# Mutating an antibody against a bacterial PKD domain protein

The surface we looked at was a patch of strands and neighbouring loops, where exposed aromatic rings lay among small residues and scattered charges. It belonged to a PKD domain-containing protein from unclassified Gemmatimonadota, and the binder covering it was an antibody Fv. The structures and binding effects described here all came from computation, not from laboratory measurement.

Target sequence: MPRFPLPALRACTTCAVLLVGCQSPVAPVQSTATRPPAQPTQPTLSFEISGPSQIDTNGPFSWVAFAFGGSGQYQYRWDVTRQAGQQPITTSSERGLSLLVTDSDGDMVLRLTVTSGNQTRVESLAVRNCIGGCK

Starting binder: VH: QVQLKESGPDLVQPSQTLSLTCTVSGFSPTSRMDHWVRQPPGKGLEWVGTLFSSGNTVYNSALKSRLSISRDTSKNQVFLKLSSLETEDTAMYYCTRSPFDGREESGFEYWGQGTSVTVSS VL: DIQMTQTTSSLSASLGDRVTFSCRASQDISNDLNWYQQKPDGTVKLLIFYTSSLASGVPSRFSGSGSGTDYSLTIANLEQEDFATYFCQQDDSFPFTFGSGTKLEIK

Predicted starting complex, target first:
Amino acid sequence: MPRFPLPALRACTTCAVLLVGCQSPVAPVQSTATRPPAQPTQPTLSFEISGPSQIDTNGPFSWVAFAFGGSGQYQYRWDVTRQAGQQPITTSSERGLSLLVTDSDGDMVLRLTVTSGNQTRVESLAVRNCIGGCK
Amino acid sequence: QVQLKESGPDLVQPSQTLSLTCTVSGFSPTSRMDHWVRQPPGKGLEWVGTLFSSGNTVYNSALKSRLSISRDTSKNQVFLKLSSLETEDTAMYYCTRSPFDGREESGFEYWGQGTSVTVSS
Amino acid sequence: DIQMTQTTSSLSASLGDRVTFSCRASQDISNDLNWYQQKPDGTVKLLIFYTSSLASGVPSRFSGSGSGTDYSLTIANLEQEDFATYFCQQDDSFPFTFGSGTKLEIK
């Protein structure tokens, strides 16, 4: 049995022996109580990555996620790569990411994935390593 | 030394638009975030909104339909505009800054002295 | 939204005393908790960030502690300039929110 019984056209199995005409067409099923919307809605998940996009000196640097919307609770995943799409050289699940960067490190791409409720959002930040000068 | 100073009118009427300017002077570190905070008379501090270094903003939801925060980097100024003023918008208004300093967290490290705004007919 | 609760609206103490201020968050804020001092003239200053880190120029008689939802600010050896109002604030997530403040008064 389907969970959604179709209104049967049974009303037209009349009976009747003769003379019939009769039925008005069945109106389409409308579900007034099930206006889907209505997920009380979680606001759209968004976040900002706050931190440098260019590094000119050796030393520690940090990036911090500031999230809003979603369920109000957030899970974080940082993936640090040399190029977009490569396997990460460093990962983290904290809201902040701290890296020690030196002239022997190359450019980086920081990808942050934030999950909140049923929403997931991914953004990347390219970080240029200009220690010793950029070309 | 970083110094922040709020300026703008001290008396405004309901339905008008409040325009405040925060002027930042002294050593000018890169800003992580600039904030506006207000305090109604006899009450606590209320976060109004934040402007990121990217130029993106996040606003207090109760104010966001009337609120605009922006900056002019060439003059080192941050602005607050609050339209359709109500008497409940009477408060001391502060601008604040969270700088980049190599730490993950820094709080609202720099504060202006505040400017008093009265919304009254 | 994360509610920050400071249940004590005022404390009385004498010079040289030790006092402790309490702050509770409505959810775990992962130590993203700051303390501010507001002087009677309205001037506000950061004292403590990230639960226990002293802001620049803040005397060592100020200390912070806590984790999860429960946080404290302690002032040892109270001095005249310490009589002010103290606010906690979370910056774990937007909207950033402050406690209602605790006023420290001279006994």

I'll prefix binder residues with H: for heavy chain or L: for light chain, numbered sequentially along each, and leave target residues unprefixed.

At the start, H:Met33, H:Phe52, L:Phe94 and L:Phe96 gathered around Phe66. On one side, H:Ser54 and H:Asn56 hydrogen-bonded to Glu48; on another, L:Asp32 formed a salt bridge with Arg95. In each round, a script mutated the best design so far.

## Round 1: H:Phe52Asn, H:Ser54Asn and L:Ser93Val

With H:Phe52Asn, H:Ser54Asn and L:Ser93Val, the binder was predicted to be far weaker than the starting design. In CDR-H2, H:Phe52 had rested against Glu48 and Phe66 while H:Ser54 hydrogen-bonded to Glu48; L:Ser93 had only grazed Tyr74. The variant could not be placed reliably, and this round alone could not say which mutation was responsible.

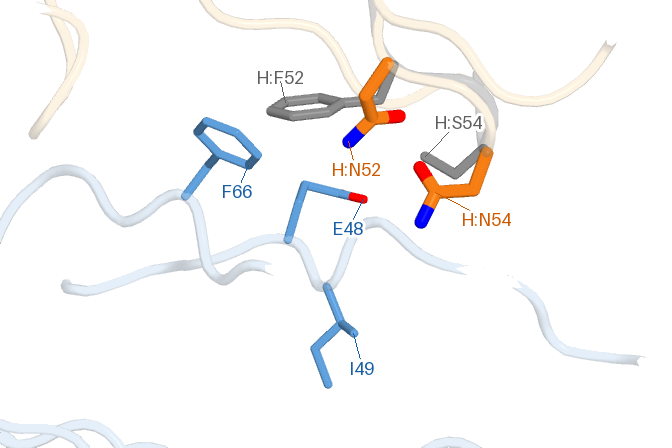
H:Phe52Asn and H:Ser54Asn on the earlier pose near Glu48, Ile49 and Phe66, with old side chains gray, new ones orange and target residues blue. These views use one predicted model apiece and draw its polar contacts as dashes; the text counts only contacts that most of the models share.

## Round 2: H:Arg103Thr

After H:Arg103Thr, modelled binding moved neither up nor down to speak of. This CDR-H3 arginine had bonded to Ser62 through its backbone, whereas threonine, in a shifted pose, leaned on Phe61. One contact seemed to substitute for another, and the starting design stayed.

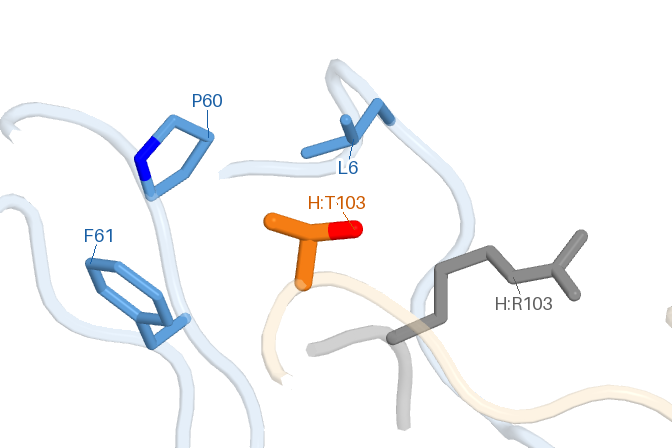
H:Arg103Thr near Leu6, Pro60 and Phe61, with the old binder laid onto the new pose.

## Round 3: H:Phe52Asn

On its own, H:Phe52Asn sharply decreased predicted affinity. Again no dependable pose emerged, so this mutation was enough to account for round 1. A small polar amide presumably could not replace the broad ring lying against Glu48 and Phe66.

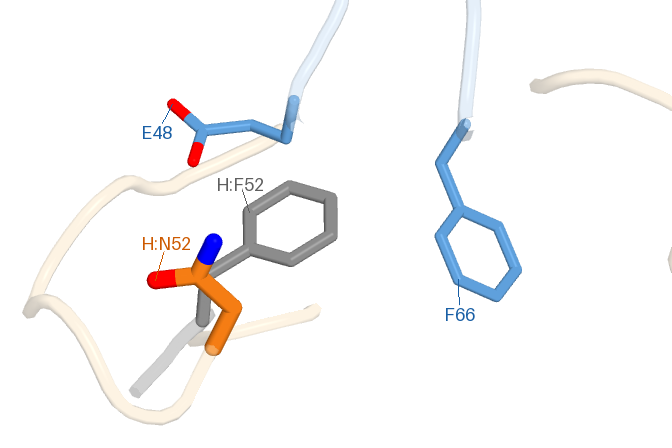
H:Phe52Asn on the earlier pose, beside Glu48 and Phe66.

## Round 4: H:Asn56Glu, H:Phe100Tyr and H:Glu104Asp

Set against the starting design, H:Asn56Glu, H:Phe100Tyr and H:Glu104Asp lost by a wide margin in predicted binding. H:Asn56 had hydrogen-bonded to Glu48, H:Phe100 had covered Ser50 and Gly51, and H:Glu104 had brushed Ser62. A new negative charge beside Glu48 was a plausible culprit, but without a trustworthy pose or separate tests, that remained a guess.

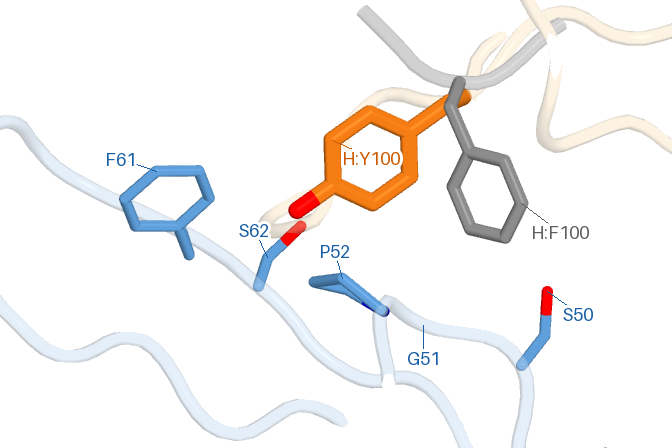
H:Phe100Tyr on the earlier pose, near Ser50, Gly51 and Ser62.

## Round 5: H:Met33Ile

H:Met33Ile shifted computed binding very favorably, and the variant became the best design so far. Both side chains at this CDR-H1 position touched Phe66, but the pose moved. H:Phe100 left Gly51 and reached Phe66, L:Tyr50 met Arg3, and H:Arg32 let go of Ser50. My reading was that the stiffer, branched isoleucine seated the binder better around the Phe66 ring.

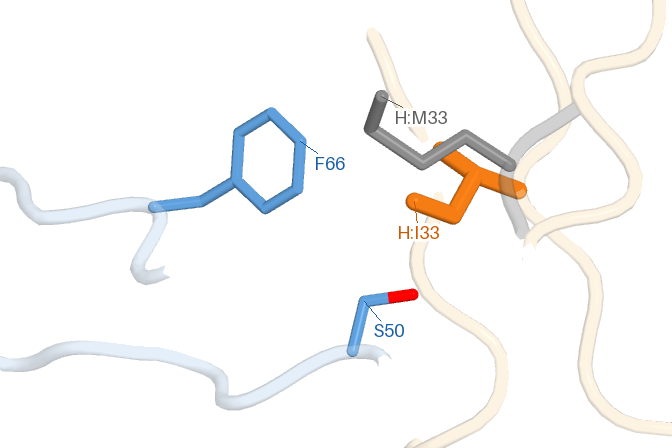
H:Met33Ile with Ser50 and Phe66.

## Round 6: H:Arg103Tyr and L:Asp32Ser

Carrying H:Arg103Tyr and L:Asp32Ser, the binder was expected to be much weaker than the best design so far. By now H:Arg103 lay against Phe61 and hydrogen-bonded to Thr57 and the Asn58 backbone, while L:Asp32 in CDR-L1 still paired with Arg95. The variant had no convincing placement. Serine could not sustain a salt bridge, though losing the arginine might have mattered too.

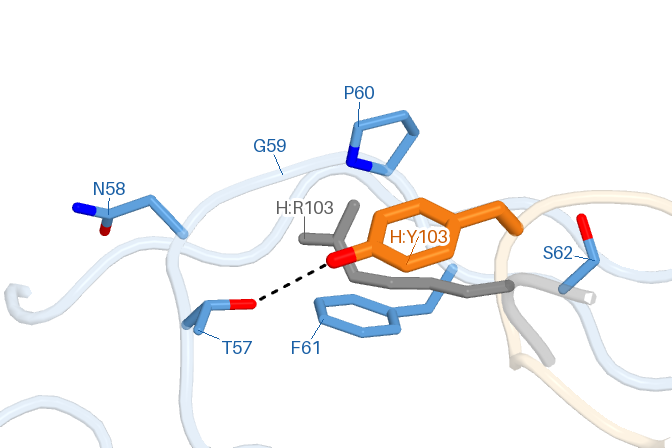
H:Arg103Tyr near Thr57, Asn58 and Phe61.

## Round 7: H:Phe100Ile, H:Gly102Pro and L:Phe94Leu

Adding H:Phe100Ile, H:Gly102Pro and L:Phe94Leu gave a stronger predicted binder, and all three were carried forward. Where H:Phe100 had touched Ser50 and Phe66, isoleucine settled against Gly51, its backbone bonding to Ser50 and Gly51. H:Pro102 traded glycine's backbone bond with Ser62 for close packing there. In CDR-L3, L:Phe94 had by then been only skimming Phe66 and Ala67; leucine nestled against Phe66 and Phe68 and bonded to Ala67, backbone to backbone.

Elsewhere, L:Gln27 reached Gly72 and H:Arg103 exchanged Thr57 for Pro60, while H:Ile33 slipped off Phe66. Smaller hydrophobic side chains perhaps let the backbones approach, and proline may have stiffened CDR-H3, but the credit belonged to the group.

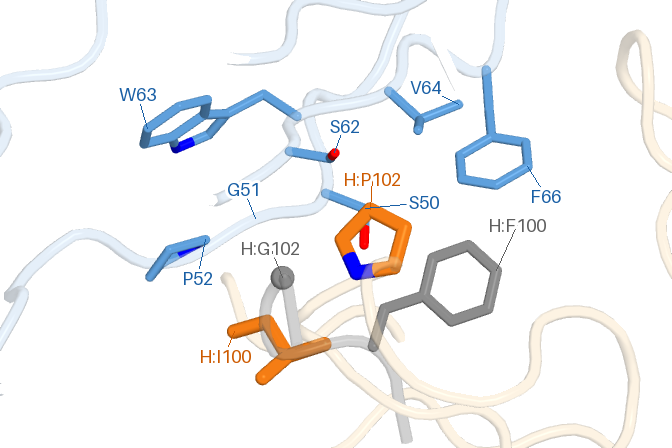
H:Phe100Ile and H:Gly102Pro near Ser50, Gly51, Ser62 and Phe66.

## Round 8: L:Phe96Ser

With L:Phe96Ser, modelled binding moved steeply downward. This CDR-L3 ring had sat against Phe66, and the serine variant yielded no reliable complex. A small hydroxyl side chain probably left a gap beside the target's ring.

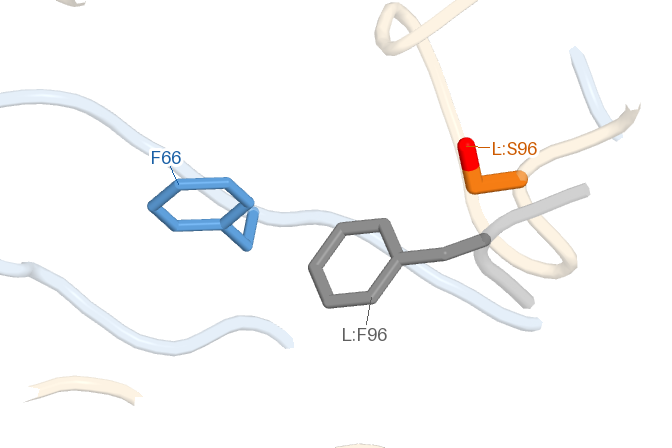
L:Phe96Ser beside Phe66.

## Round 9: H:Phe52Pro and L:Leu94Thr

Together, H:Phe52Pro and L:Leu94Thr greatly decreased predicted affinity. Both original residues had touched Phe66, with H:Phe52 also reaching Glu48, and L:Leu94 reaching Phe68 and the Ala67 backbone. The new pose was too uncertain to read. Losing H:Phe52 had been costly before, so I could not tell whether threonine did any harm.

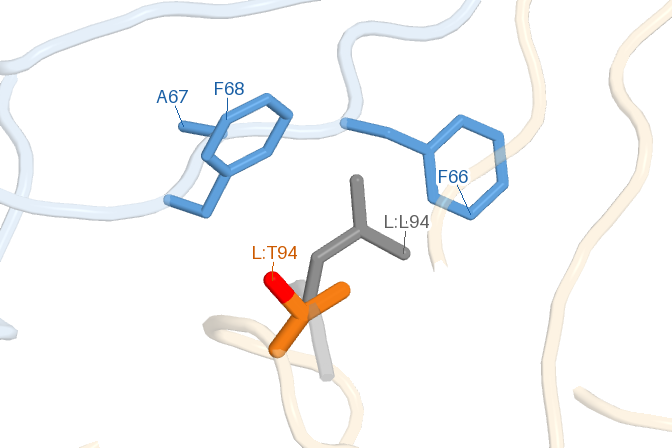
L:Leu94Thr near Phe66, Ala67 and Phe68.

## Round 10: H:Glu105Asp and L:Asp92Tyr

H:Glu105Asp with L:Asp92Tyr held the advantage in predicted binding, and this variant became the best design so far. H:105 made no lasting target contact either way. L:Asp92 had formed a salt bridge and a backbone hydrogen bond with Arg95; tyrosine instead lay along Gln73 and Tyr74, hydrogen-bonding to Gln73 and the Tyr74 backbone.

H:Ile33 also engaged Ser50 and Phe66, and H:Ser53 bonded to the Gly51 backbone, though H:Ile100 lost its packing against Gly51 and H:Arg103 loosened its hold on Pro60 and Phe61. Tyrosine, offering both a ring and a hydroxyl, looked the likelier contributor, but was never tested alone.

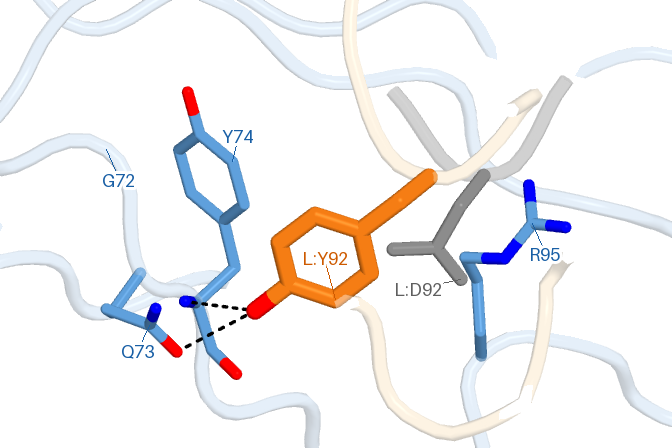
L:Asp92Tyr with Gly72, Gln73, Tyr74 and Arg95.

## Round 11: H:Asp101Ser and H:Glu109Asp

H:Asp101Ser and H:Glu109Asp shifted computed binding unfavorably. Their own contacts explained little: aspartate had grazed Pro60 and Ser62, serine grazed only Ser62, and H:109 never steadily met the target. The pose moved, however, with H:Pro102 losing Pro60 and Phe61, and H:Ile100 exchanging Ser62 for Gly51. That suggested an indirect effect on the shape of CDR-H3.

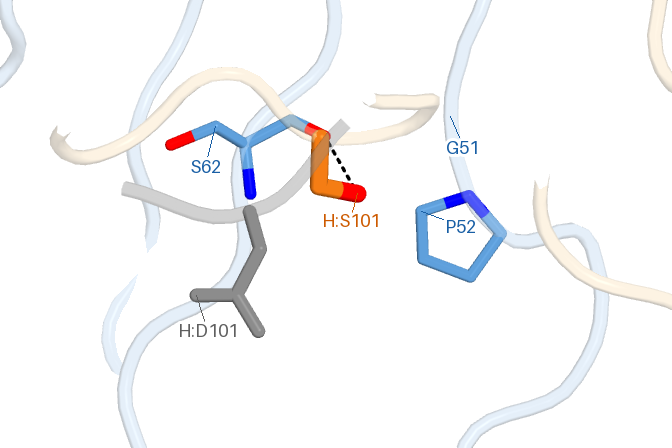
H:Asp101Ser near Gly51, Pro52 and Ser62, with the old binder laid onto the new pose.

## Round 12: H:Ser98Thr, H:Pro102Asn and H:Arg103Ser

With H:Ser98Thr, H:Pro102Asn and H:Arg103Ser, the binder was expected to be weaker than the best design so far. Proline had fitted against Pro60, Phe61 and Ser62, but asparagine scarcely reached Pro60. H:Ser103 lost arginine's contact with Pro60, H:Ile100 left Ser62, and H:98 stayed clear of the target throughout. New contacts between H:Glu104 and Met1 apparently could not repay the lost packing.

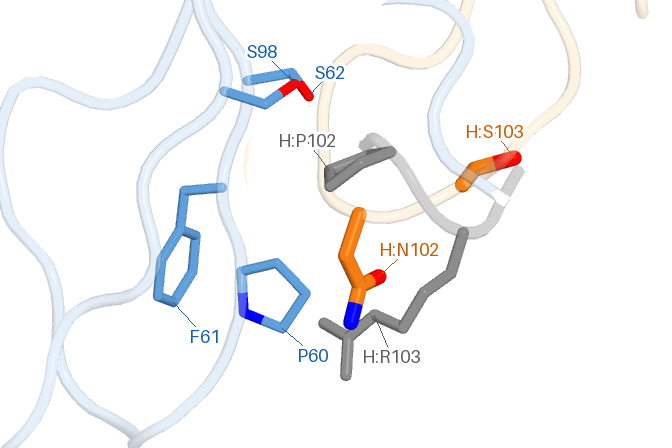
H:Pro102Asn and H:Arg103Ser near Pro60, Phe61 and Ser62.

## Round 13: H:Thr57Pro

The H:Thr57Pro variant was predicted to bind about as well as the best design so far, and was not adopted. Neither residue at this CDR-H2 position held a steady target contact, which probably explained the tolerance. Nearby, H:Ser53 picked up contacts with Ser50, to no evident benefit.

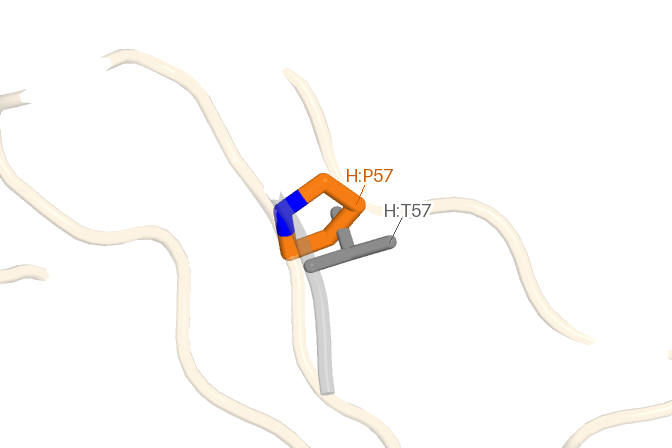
H:Thr57Pro, with no target residue close enough to be drawn.

## Round 14: L:Asp32Arg and L:Asp91His

After L:Asp32Arg and L:Asp91His, modelled binding moved downward. Both aspartates had formed salt bridges with Arg95. Now L:Arg32 brought a positive charge close to it, while L:His91 kept the backbone hydrogen bond and touched Phe66 but lost the bridge. L:Tyr92 gained a backbone bond to Arg95, and CDR-H3 shed some packing. Replacing attraction with repulsion seemed the simplest explanation.

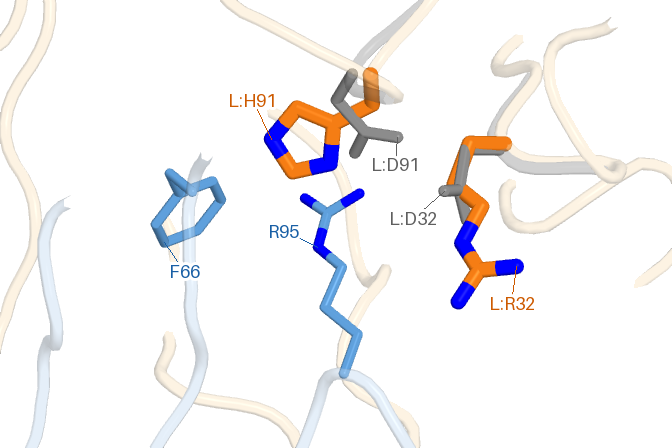
L:Asp32Arg and L:Asp91His near Phe66 and Arg95, with the old binder laid onto the new pose.

## Round 15: H:Ile100Arg, H:Arg103Ser and L:Phe96Leu

Combining H:Ile100Arg, H:Arg103Ser and L:Phe96Leu cut predicted affinity severely. H:Ile100 had spanned Ser50, Ser62 and Val64, and L:Phe96 had met Phe66; neither replacement kept a steady contact. H:Ser103 bonded to Arg3 and Ser62 instead of touching Pro60, and H:Pro102 slid from Pro60 and Phe61 to Val64. Those new contacts apparently could not offset losing the hydrophobic anchors, though the mutations' shares were unresolved.

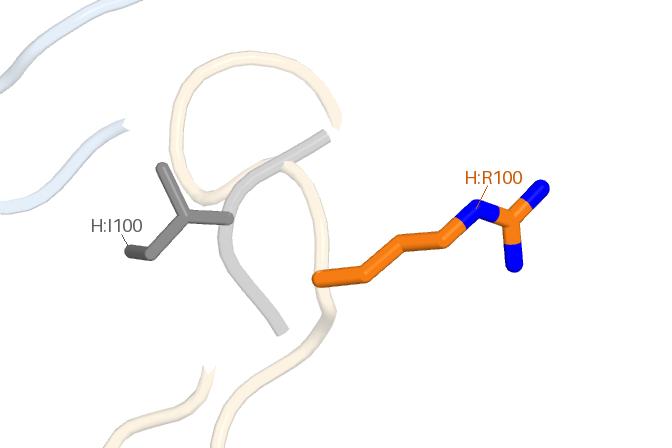
H:Ile100Arg, with the old binder laid onto the new pose and no target residue close enough to be drawn.

## Round 16: H:Ile100Asn

H:Ile100Asn versus the best design so far: predicted binding favored keeping isoleucine. Asparagine hydrogen-bonded to the backbones of Ser50 and Ser62, but its packing shrank to Ser50. As the pose shifted, H:Ser53 lost Gly51 and H:Arg103 lost Pro60. An amide must shed water to make such bonds, so hydrophobic packing was probably worth more here.

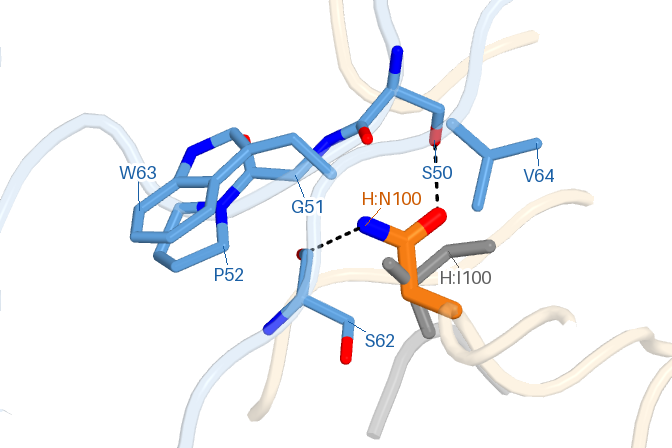
H:Ile100Asn near Ser50, Ser62 and Val64.

## What the predictions favored for this target

The best design overall came from round 10 and carried H:Met33Ile, H:Phe100Ile, H:Gly102Pro, H:Glu105Asp, L:Asp92Tyr and L:Phe94Leu. It had a confidently modelled interface and was predicted to bind far better than the start.

Final binder: VH: QVQLKESGPDLVQPSQTLSLTCTVSGFSPTSRIDHWVRQPPGKGLEWVGTLFSSGNTVYNSALKSRLSISRDTSKNQVFLKLSSLETEDTAMYYCTRSPIDPREDSGFEYWGQGTSVTVSS VL: DIQMTQTTSSLSASLGDRVTFSCRASQDISNDLNWYQQKPDGTVKLLIFYTSSLASGVPSRFSGSGSGTDYSLTIANLEQEDFATYFCQQDYSLPFTFGSGTKLEIK

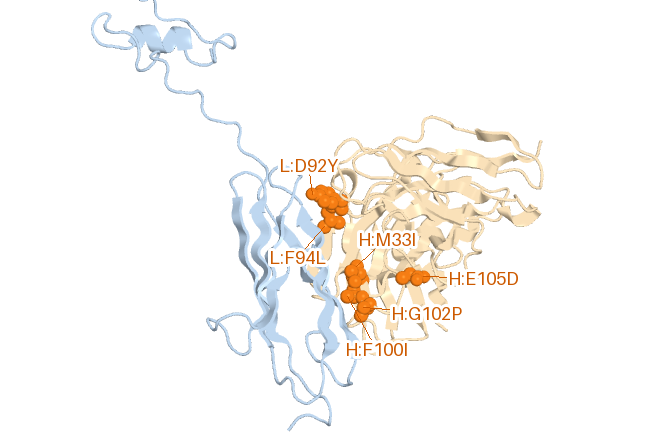
The whole final complex, with the target pale blue, the binder pale orange and side chains that differ from the start shown as orange spheres.

Above all, the predictions favored a hydrophobic surround for Phe66, with phenylalanine at H:52 and L:96 and isoleucine at H:33. Next to it, L:Leu94 and H:Val58 covered Phe68. In CDR-H3, they favored isoleucine at H:100 across Ser50, Ser62 and Val64, and proline at H:102 against Pro60, Phe61 and Ser62.

Around that core, the favored design offered neutral hydrogen-bond donors at H:54 and H:56 for Glu48, aspartates at L:32 and L:91 for Arg95, and tyrosine at L:92 for Gln73 and Tyr74. Support for these, and for L:94 and H:102, came only from combined mutations and modelled contacts.

The clearest things to avoid were shrinking the rings beside Phe66 and putting a polar side chain at H:100. More tentatively, the predictions argued against placing like charges beside Glu48 or Arg95, and against disturbing the residues that might hold CDR-H3 in shape.